Editing a minibinder against a DUF4890 domain-containing protein

The surface this binder covers is helical and crowded with lysine and arginine, with uncharged side chains scattered among them. It belongs to a DUF4890 domain-containing protein from Bacteroidota, and the sequence shown may be just one domain.

Target: MKKLIILGAFILTAGLVSAQTQTKKVNQRQKNQTERITKGVKSGELTKKETKNLARQQRDIRRTKRAAKSDGKVTKKERAVIHSKQNAASRNIKRKKNNDRSRN

Starting binder, 86 residues: SEEEREFIRQIRSVIRTYFPSEPDPPFILLLDELLGLEEGGDVDEDVLEDLEIDLRAARQAKDPQVQRAVEEILEIIEEFRRRLNQ

Predicted starting complex, target first:
């Protein structure tokens, strides 16, 4: 009973799990960047306008990731594009947090 | 679909209930994603996982109001996920 239930759940999600493991590092960076943005807003380091701009950038990254996952396989080239966008976002978060503190 | 639109409305309703004037930063990102979904796109497992990533990040703020809102939204997501798996 229990083994059959676990196997059934595994089979149902097997395709999605495979694509998810191909973006494991992307997903971790996504979570970390969301946390950095949240912290910056709560501390006052990010303005509302800056936060909205960062949110749109994160949405573009998420859309790029989901498009890459749509056929069940994420290529090395597709991961590199996503990471490049995440690198730009990381620099943008850092820059905006530092500039906001300077102006305060 | 109408099911996806109701899903989105349910999440917006929870956020409006807890933050009637302006949402906290984690919900700014979530609301931006919902706008994108309303403009087009299916609400599939990949979308639900992205929403959950933002909610888990918001939960780390340890603000009781944020945590209550997150918990209600996670329940809405789990119910919708069950429908996807039928």
């Amino acid at each position: 009973m229990k083994k059959l239930i676990i196997l059934g759940a595994f089979i149902l999600t097997a395709g999605l799990v495979s694509a998810q493991t191909q973006t494991k590092k992307v997903n971790q960076r996504q979570k970390n960047q969301t946390e950095r943005i949240t912290k910056g807003v709560k501390s006052g380091e990010l303005t509302k306008k800056e936060t909205k701009n960062l949110a749109r950038q994160q949405r573009d990254i998420r859309r790029t990731k989901r498009a890459a996952k749509s056929d069940g396989k994420v290529t090395k080239k597709e991961r590199a594009v996503i990471h490049s966008k995440q690198n730009a976002a990381s620099r943008n978060i850092k820059r905006k947090k530092n500039n906001d503190r300077s102006r305060n | 679909s109408e099911e996806e639109r109701e899903f989105i409305r349910q999440i917006r309703s929870v956020i409006r209930t807890y933050f009637p004037s302006e949402p906290d930063p984690p919900f700014i990102l979530l609301l931006d994603e919902l706008l994108g979904l309303e403009e087009g796109g299916d609400v599939d497992e990949d979308v639900l996982e992205d929403l959950e990533i933002d909610l888990r990040a918001a939960r780390q703020a340890k603000d009781p109001q944020v945590q209550r809102a997150v918990e209600e939204i996670l329940e809405i997501i789990e119910e919708f996920r069950r429908r996807l798996n039928q």

The binder's second and third helices lie against the target, meeting a basic stretch (R59, R62, R63, K65, R66, K69), a neutral patch (T34, I37, T38, V41, T51, A55) and polar residues such as N27 and Q30. All structures and binding effects here are computed predictions; none is measured.

Each mutant is built from the best design so far, the incumbent, and compared with it. Edits always refer to binder residues.

1. The binder bearing E45->I + E49->I + I53->Q is predicted to underperform the incumbent by a wide margin. All three edits fall in helix 3, where E45 rests against target L16, E49 hydrogen-bonds to target Q20, and I53 lies across target N27, Q30 and K31. The mutant has no reliable docked structure. Removing acids beside such a basic target may be costly, but no single edit can be blamed.

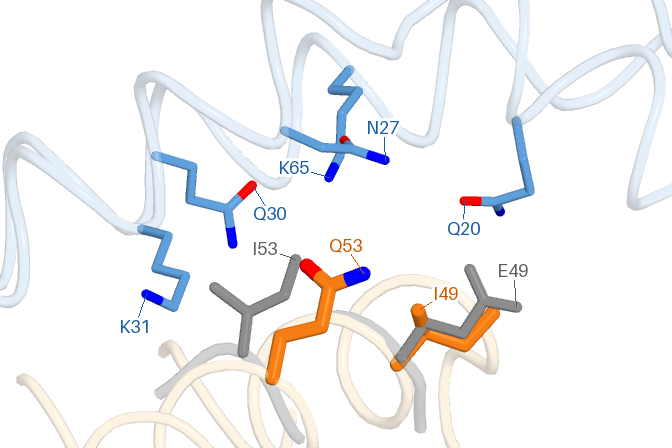
I53->Q and E49->I, overlaid on the earlier pose near target Q20, N27, Q30, K31 and K65, with old side chains gray, new ones orange and target residues blue. Here and below, any dashes link polar atoms that lie close in one sampled model; the discussion ignores those that don't recur across predictions.

2. V70->I appears to improve predicted binding, and this mutant becomes the incumbent. The position is in helix 4, and neither residue keeps a steady contact with the target, so the interface does not explain the gain. Isoleucine's extra carbon might help the binder's own helices fit together.

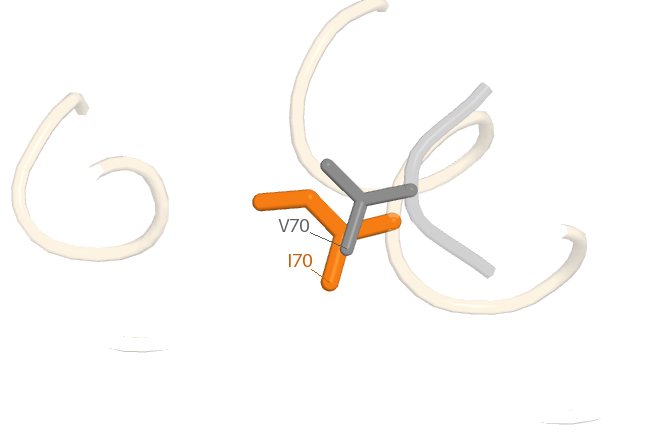
V70->I, with no target residue near enough to draw.

3. My guess from the prediction is that E33->S + D50->T + I53->L greatly weakens binding. In the incumbent, E33 on helix 2 forms a salt bridge with target R66, while D50 on helix 3 pairs with target K65 and R66 and hydrogen-bonds to Q30. The mutant, which also reshapes the side chain over target N27, Q30 and K31, cannot be placed with confidence. Serine and threonine can hydrogen-bond but carry no charge, which may leave R66 short of partners.

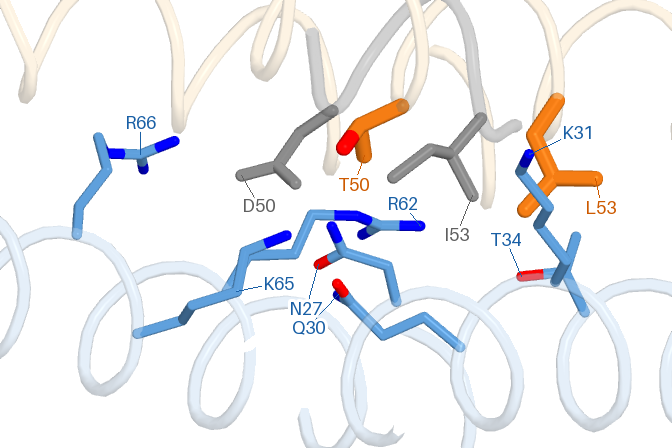
D50->T and I53->L among target N27, Q30, K31, T34, R62, K65 and R66.

4. Introduce L37->A and what you get is a steep decline in predicted binding. This helix 2 leucine only grazes target R63, and alanine makes no lasting contact. Yet the binder shifts on the target, and its I28 leaves target T51. The leucine plausibly braces the binding helices, a reminder that a residue can matter while hardly meeting the target.

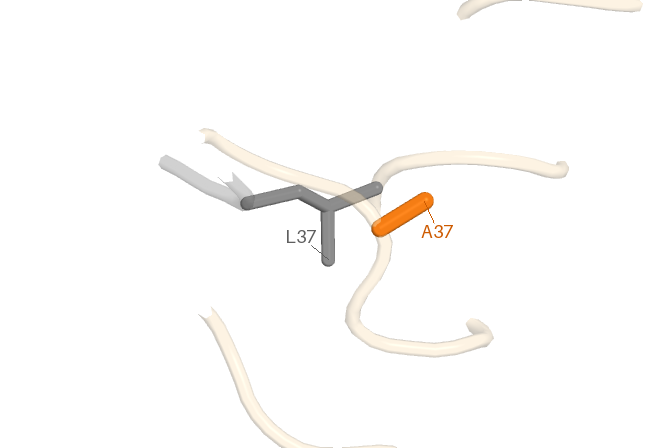
L37->A, with no target residue within drawing range.

5. The binder bearing R5->E + I53->L + D54->N is predicted to fall far short of the incumbent. R5, in helix 1, has no stable target contact. I53 covers target N27, Q30 and K31, and its neighbor D54 forms a salt bridge with target R62. No dependable pose emerges. Asparagine has aspartate's shape without its charge, making that bridge a suspect, though the edits cannot be separated here.

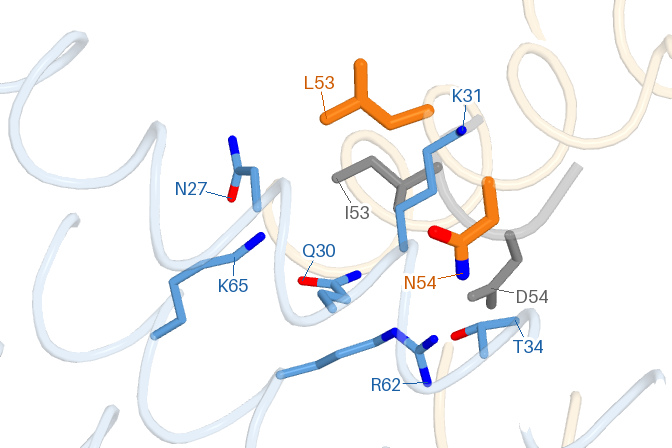
D54->N and I53->L, overlaid on the earlier pose beside target N27, Q30, K31, T34, R62 and K65.

6. E39->K + E49->D + D54->E appears to impair modelled binding severely. E39, on helix 2, sits at the fringe of target R59, while in this incumbent E49 pairs with target K69 and D54 with target R62. The mutant finds no convincing placement. Lysine near R59 could be repelled, and the acid swaps change reach, which matters because a salt bridge needs the right distance as well as the right charge.

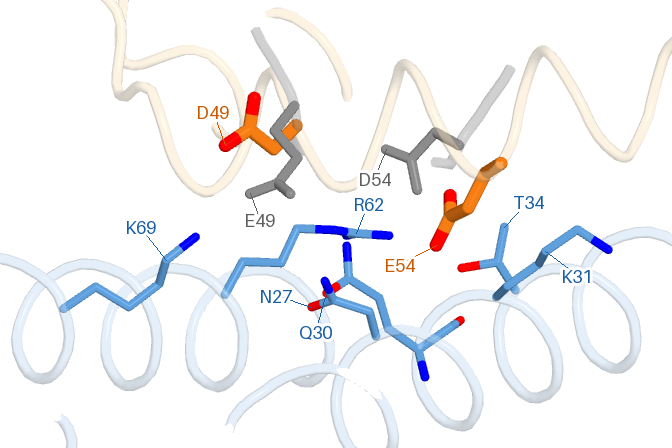
D54->E and E49->D, overlaid on the earlier pose with target N27, Q30, K31, T34, R62 and K69.

7. My guess, going by the model, is that P26->L leaves binding about unchanged. Proline, early in helix 2, just brushes target T38, whereas leucine settles against both T38 and V41, a sensible home for a nonpolar side chain. Binder I28, D32 and A57 also pick up contacts, while I53 loses target N27. The added contact brings no clear benefit, and the incumbent stays.

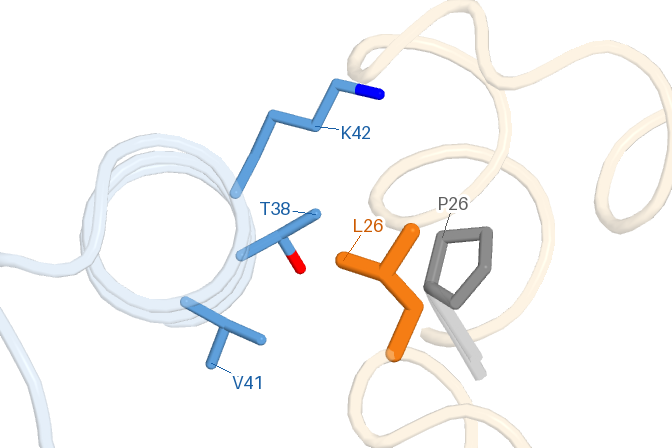
P26->L beside target T38, V41 and K42.

8. Introduce D24->E + L35->R + K62->G and you get an improvement in predicted binding, so all three are carried forward. The edited residues do little at the interface: loop residue 24 loses a faint contact with target K48, residue 35 on helix 2 loses one with target R59, and the new loop glycine skims target T38 and K42. Elsewhere, binder E33 gains target R62, D54 hydrogen-bonds to target Q30 and I28 reaches target K52, while binder L29, G36 and Q60 give up contacts. The helices may seat better, but no one edit can take the credit.

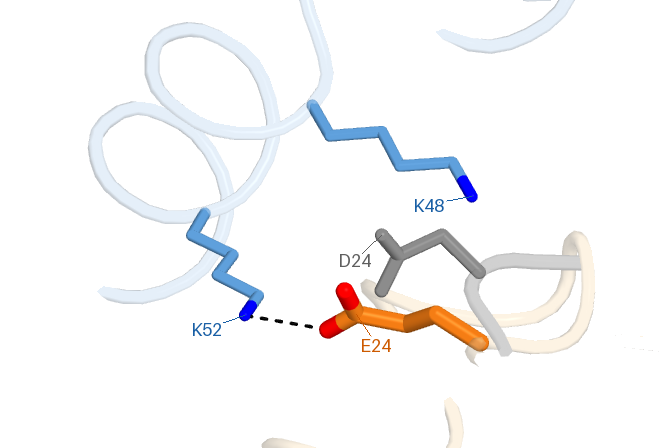
D24->E near target K48 and K52, with the old binder overlaid on the new pose.

9. The binder bearing E22->R + E24->D + P26->L + N85->Q is predicted to outperform the incumbent, and replaces it. Loop positions 22 and 24 (the latter now back to aspartate) and helix 4 position 85 make no steady target contact before or after. L26 again lies against target T38 and V41. Binder D54 gains contact with target T34, though binder R35 now sits near the like-charged target R59. Since P26->L was neutral alone, the gain may depend on its companions or on the changed background.

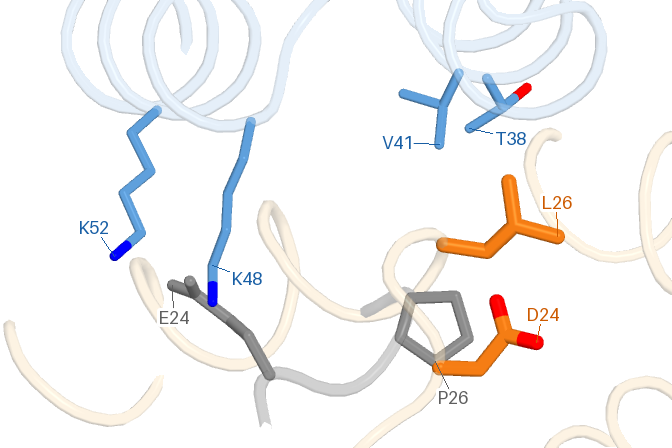
P26->L and E24->D with target T38, V41, K48 and K52.

10. I53->N appears to have no real effect on predicted binding, and is not kept. Isoleucine spreads over target N27, Q30 and K31, whereas asparagine makes only light contact with Q30 and T34. Elsewhere, binder D32 gains a backbone hydrogen bond with target R59, and L26 slips off target T38. These may offset each other; either way, isoleucine looks dispensable on this polar stretch.

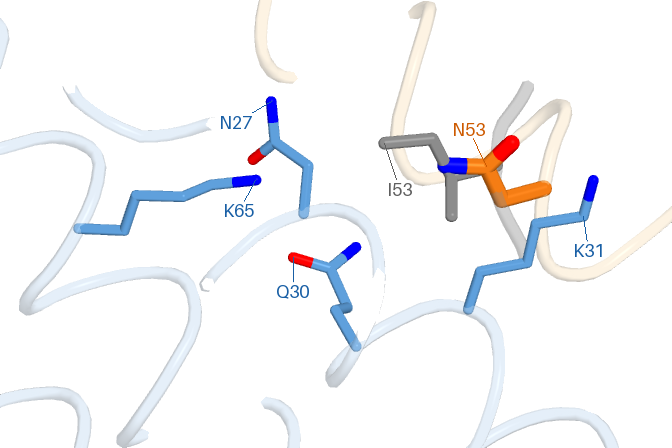
I53->N next to target N27, Q30, K31 and K65.

11. My guess from the modelling is that D54->N sharply weakens binding. Aspartate hydrogen-bonds to target Q30 and T34 and forms a salt bridge with target R62. Asparagine keeps its hold on T34 but loses Q30 and R62, and binder E33 also loses close contact with R62. With size nearly constant and only one edit made, this is strong evidence that the charge matters. It could also account for mutant 5.

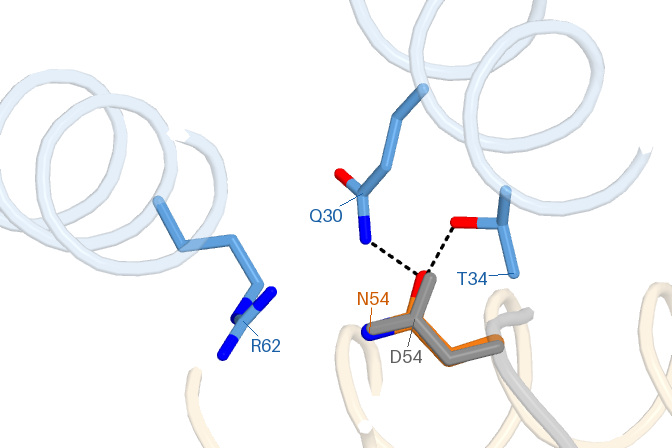
D54->N with target Q30, T34 and R62.

12. Introduce V47->Q + E49->Q + A58->L and the result is a large drop in expected binding. Within helix 3, Q47 leans on target R66 as valine does, but Q49 trades a salt bridge with target K69 for a glancing contact. L58 merely grazes target T38, where alanine grazes T34 and T38, and binder D54 loses its hydrogen bond to target Q30. Lost charge or added bulk could be responsible.

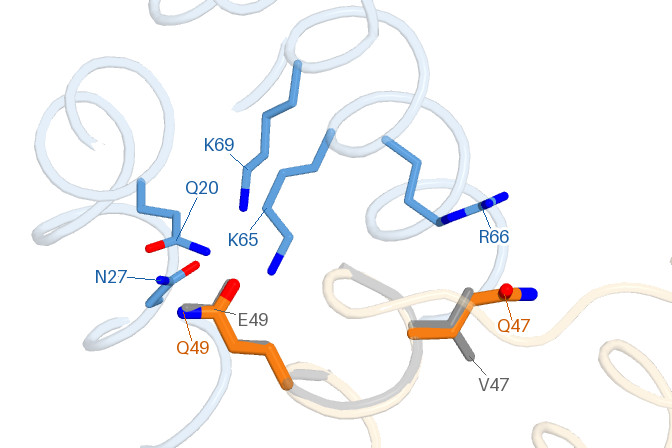
E49->Q and V47->Q near target Q20, N27, K65, R66 and K69.

13. The binder bearing L29->R + A57->S + A58->L is predicted to do much worse than the incumbent. L29, on helix 2, nestles against target I37 and A55, while the helix 3 alanines sit at or near target T34. The mutant yields no trustworthy complex. Arginine seems a poor match for a nonpolar spot on a positive target, although A58->L also features in mutant 12 and may share the blame.

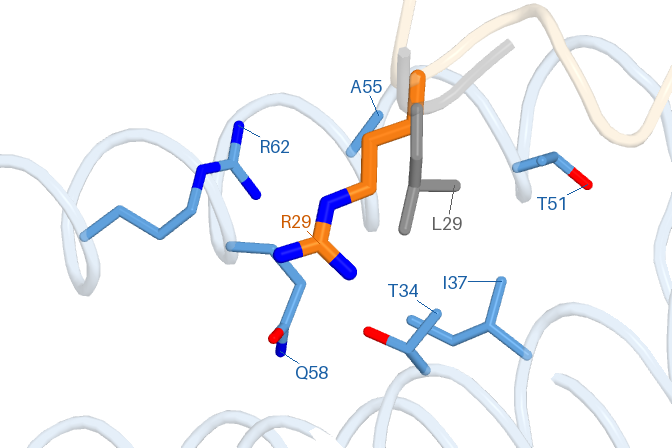
L29->R, overlaid on the earlier pose among target T34, I37, T51, A55, Q58 and R62.

14. R35->Q + V47->E + D50->T appears to impair binding in the prediction. Glutamine removes the like-charge pairing with target R59, and E47 forms a new salt bridge with target R66. T50 keeps aspartate's contacts with target Q30 and R62 but loses the bridges to K65 and R66, and binder E33 loses its bridge to R66 too. The new acid apparently cannot make up for what is lost around that arginine.

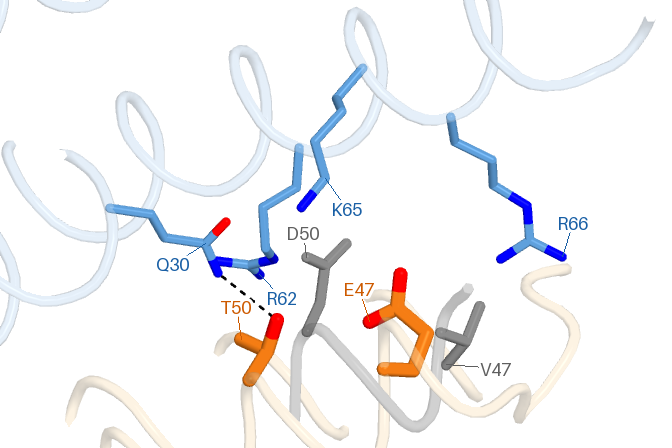
D50->T and V47->E facing target Q30, R62, K65 and R66.

15. My guess, based on the computed result, is that I28->L + D54->R + A57->E weakens binding considerably. In the incumbent, I28 rests on target T51 and K52, A57 on target T34, and D54 links target Q30, T34 and R62. The mutant has no well-defined binding position. Arginine at 54 would face a like charge in R62, which fits the lesson of D54->N, though the other edits may contribute.

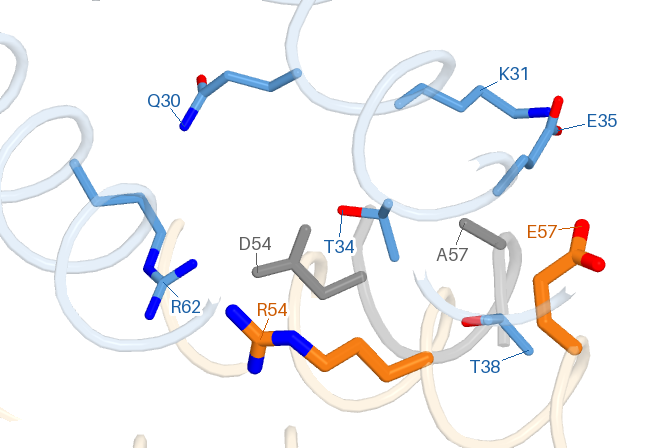
D54->R and A57->E with target Q30, K31, T34, E35, T38 and R62.

16. Introduce L26->A + D46->E + E49->D + D50->Q and what follows is a major decline in predicted binding. Alanine shortens the side chain that reaches target T38 and V41. The swaps at 46 and 49 alter the length of the acids paired with target K69, and glutamine removes the charge serving target K65 and R66. No credible pose is found, perhaps because so much of helix 3's charge pairing changes at once.

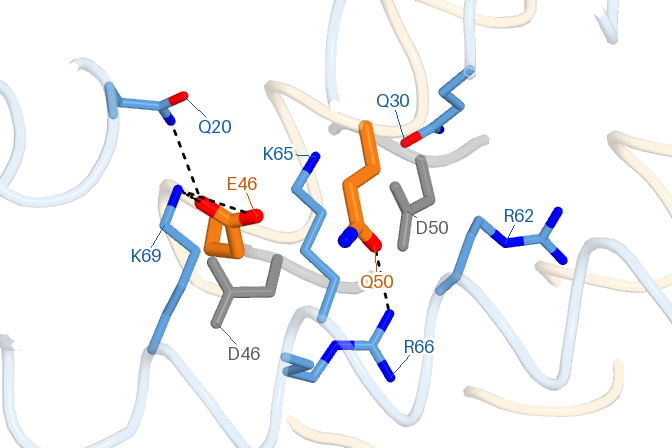
D50->Q and D46->E near target Q20, Q30, R62, K65, R66 and K69.

17. The binder bearing L26->V + D32->N + G36->N + D50->Y is predicted to trail the incumbent badly. On helix 2, L26 meets target T38 and V41, D32 forms a salt bridge with target R59, and G36 lies just within reach of target R63. The mutant does not dock with confidence. Neutralizing D32 while putting a bulky, uncharged ring in place of D50 probably suits this basic face poorly, though the individual costs are unknown.

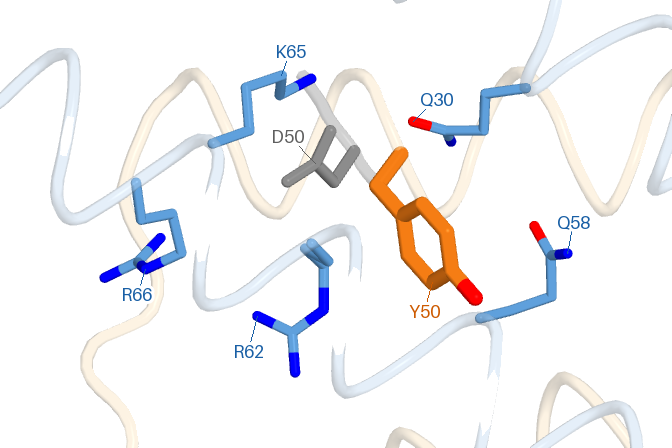
D50->Y among target Q30, Q58, R62, K65 and R66.

The best design overall is mutant 9, which differs from the start by E22->R + P26->L + L35->R + K62->G + V70->I + N85->Q. It is predicted to bind far better than the starting binder, with a confidently modelled interface.

Final binder: SEEEREFIRQIRSVIRTYFPSRPDPLFILLLDELRGLEEGGDVDEDVLEDLEIDLRAARQAGDPQVQRAIEEILEIIEEFRRRLQQ

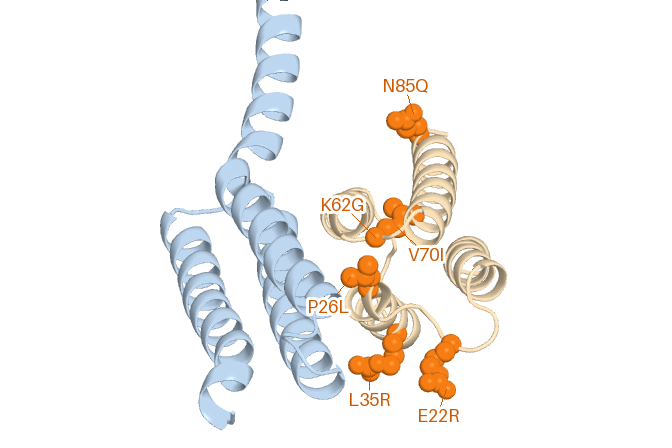
The whole final complex, with the target pale blue, the binder pale orange and side chains that differ from the start as orange spheres.

The predictions favor a binder that meets this target's basic stretch with acids on helices 2 and 3. The clearest case is binder D54, whose short, charged side chain joins target R62, Q30 and T34. Binder D50 serves target K65 and R66, E33 serves R62 and R66, D32 serves R59, and D46 and E49 serve K69. Every mutant that alters one of these fares worse, although only position 54 is tested alone.

On the neutral patch, the favored design uses nonpolar side chains: binder L29 against target I37 and A55, I28 against T51 and K52, L26 against T38 and V41, and small alanines at 57 and 61 against T34 and T38. Position 26 also tolerates proline, and position 53 accepts asparagine as well as isoleucine. Away from the main contacts, the predictions prefer leucine to alanine at 37 and isoleucine to valine at 70.

They argue against neutralizing or reversing the interface acids and against trimming L37. More tentatively, since these edits only come in groups, they discourage changing the acids' lengths, putting a charge at 29 or adding bulk at 58.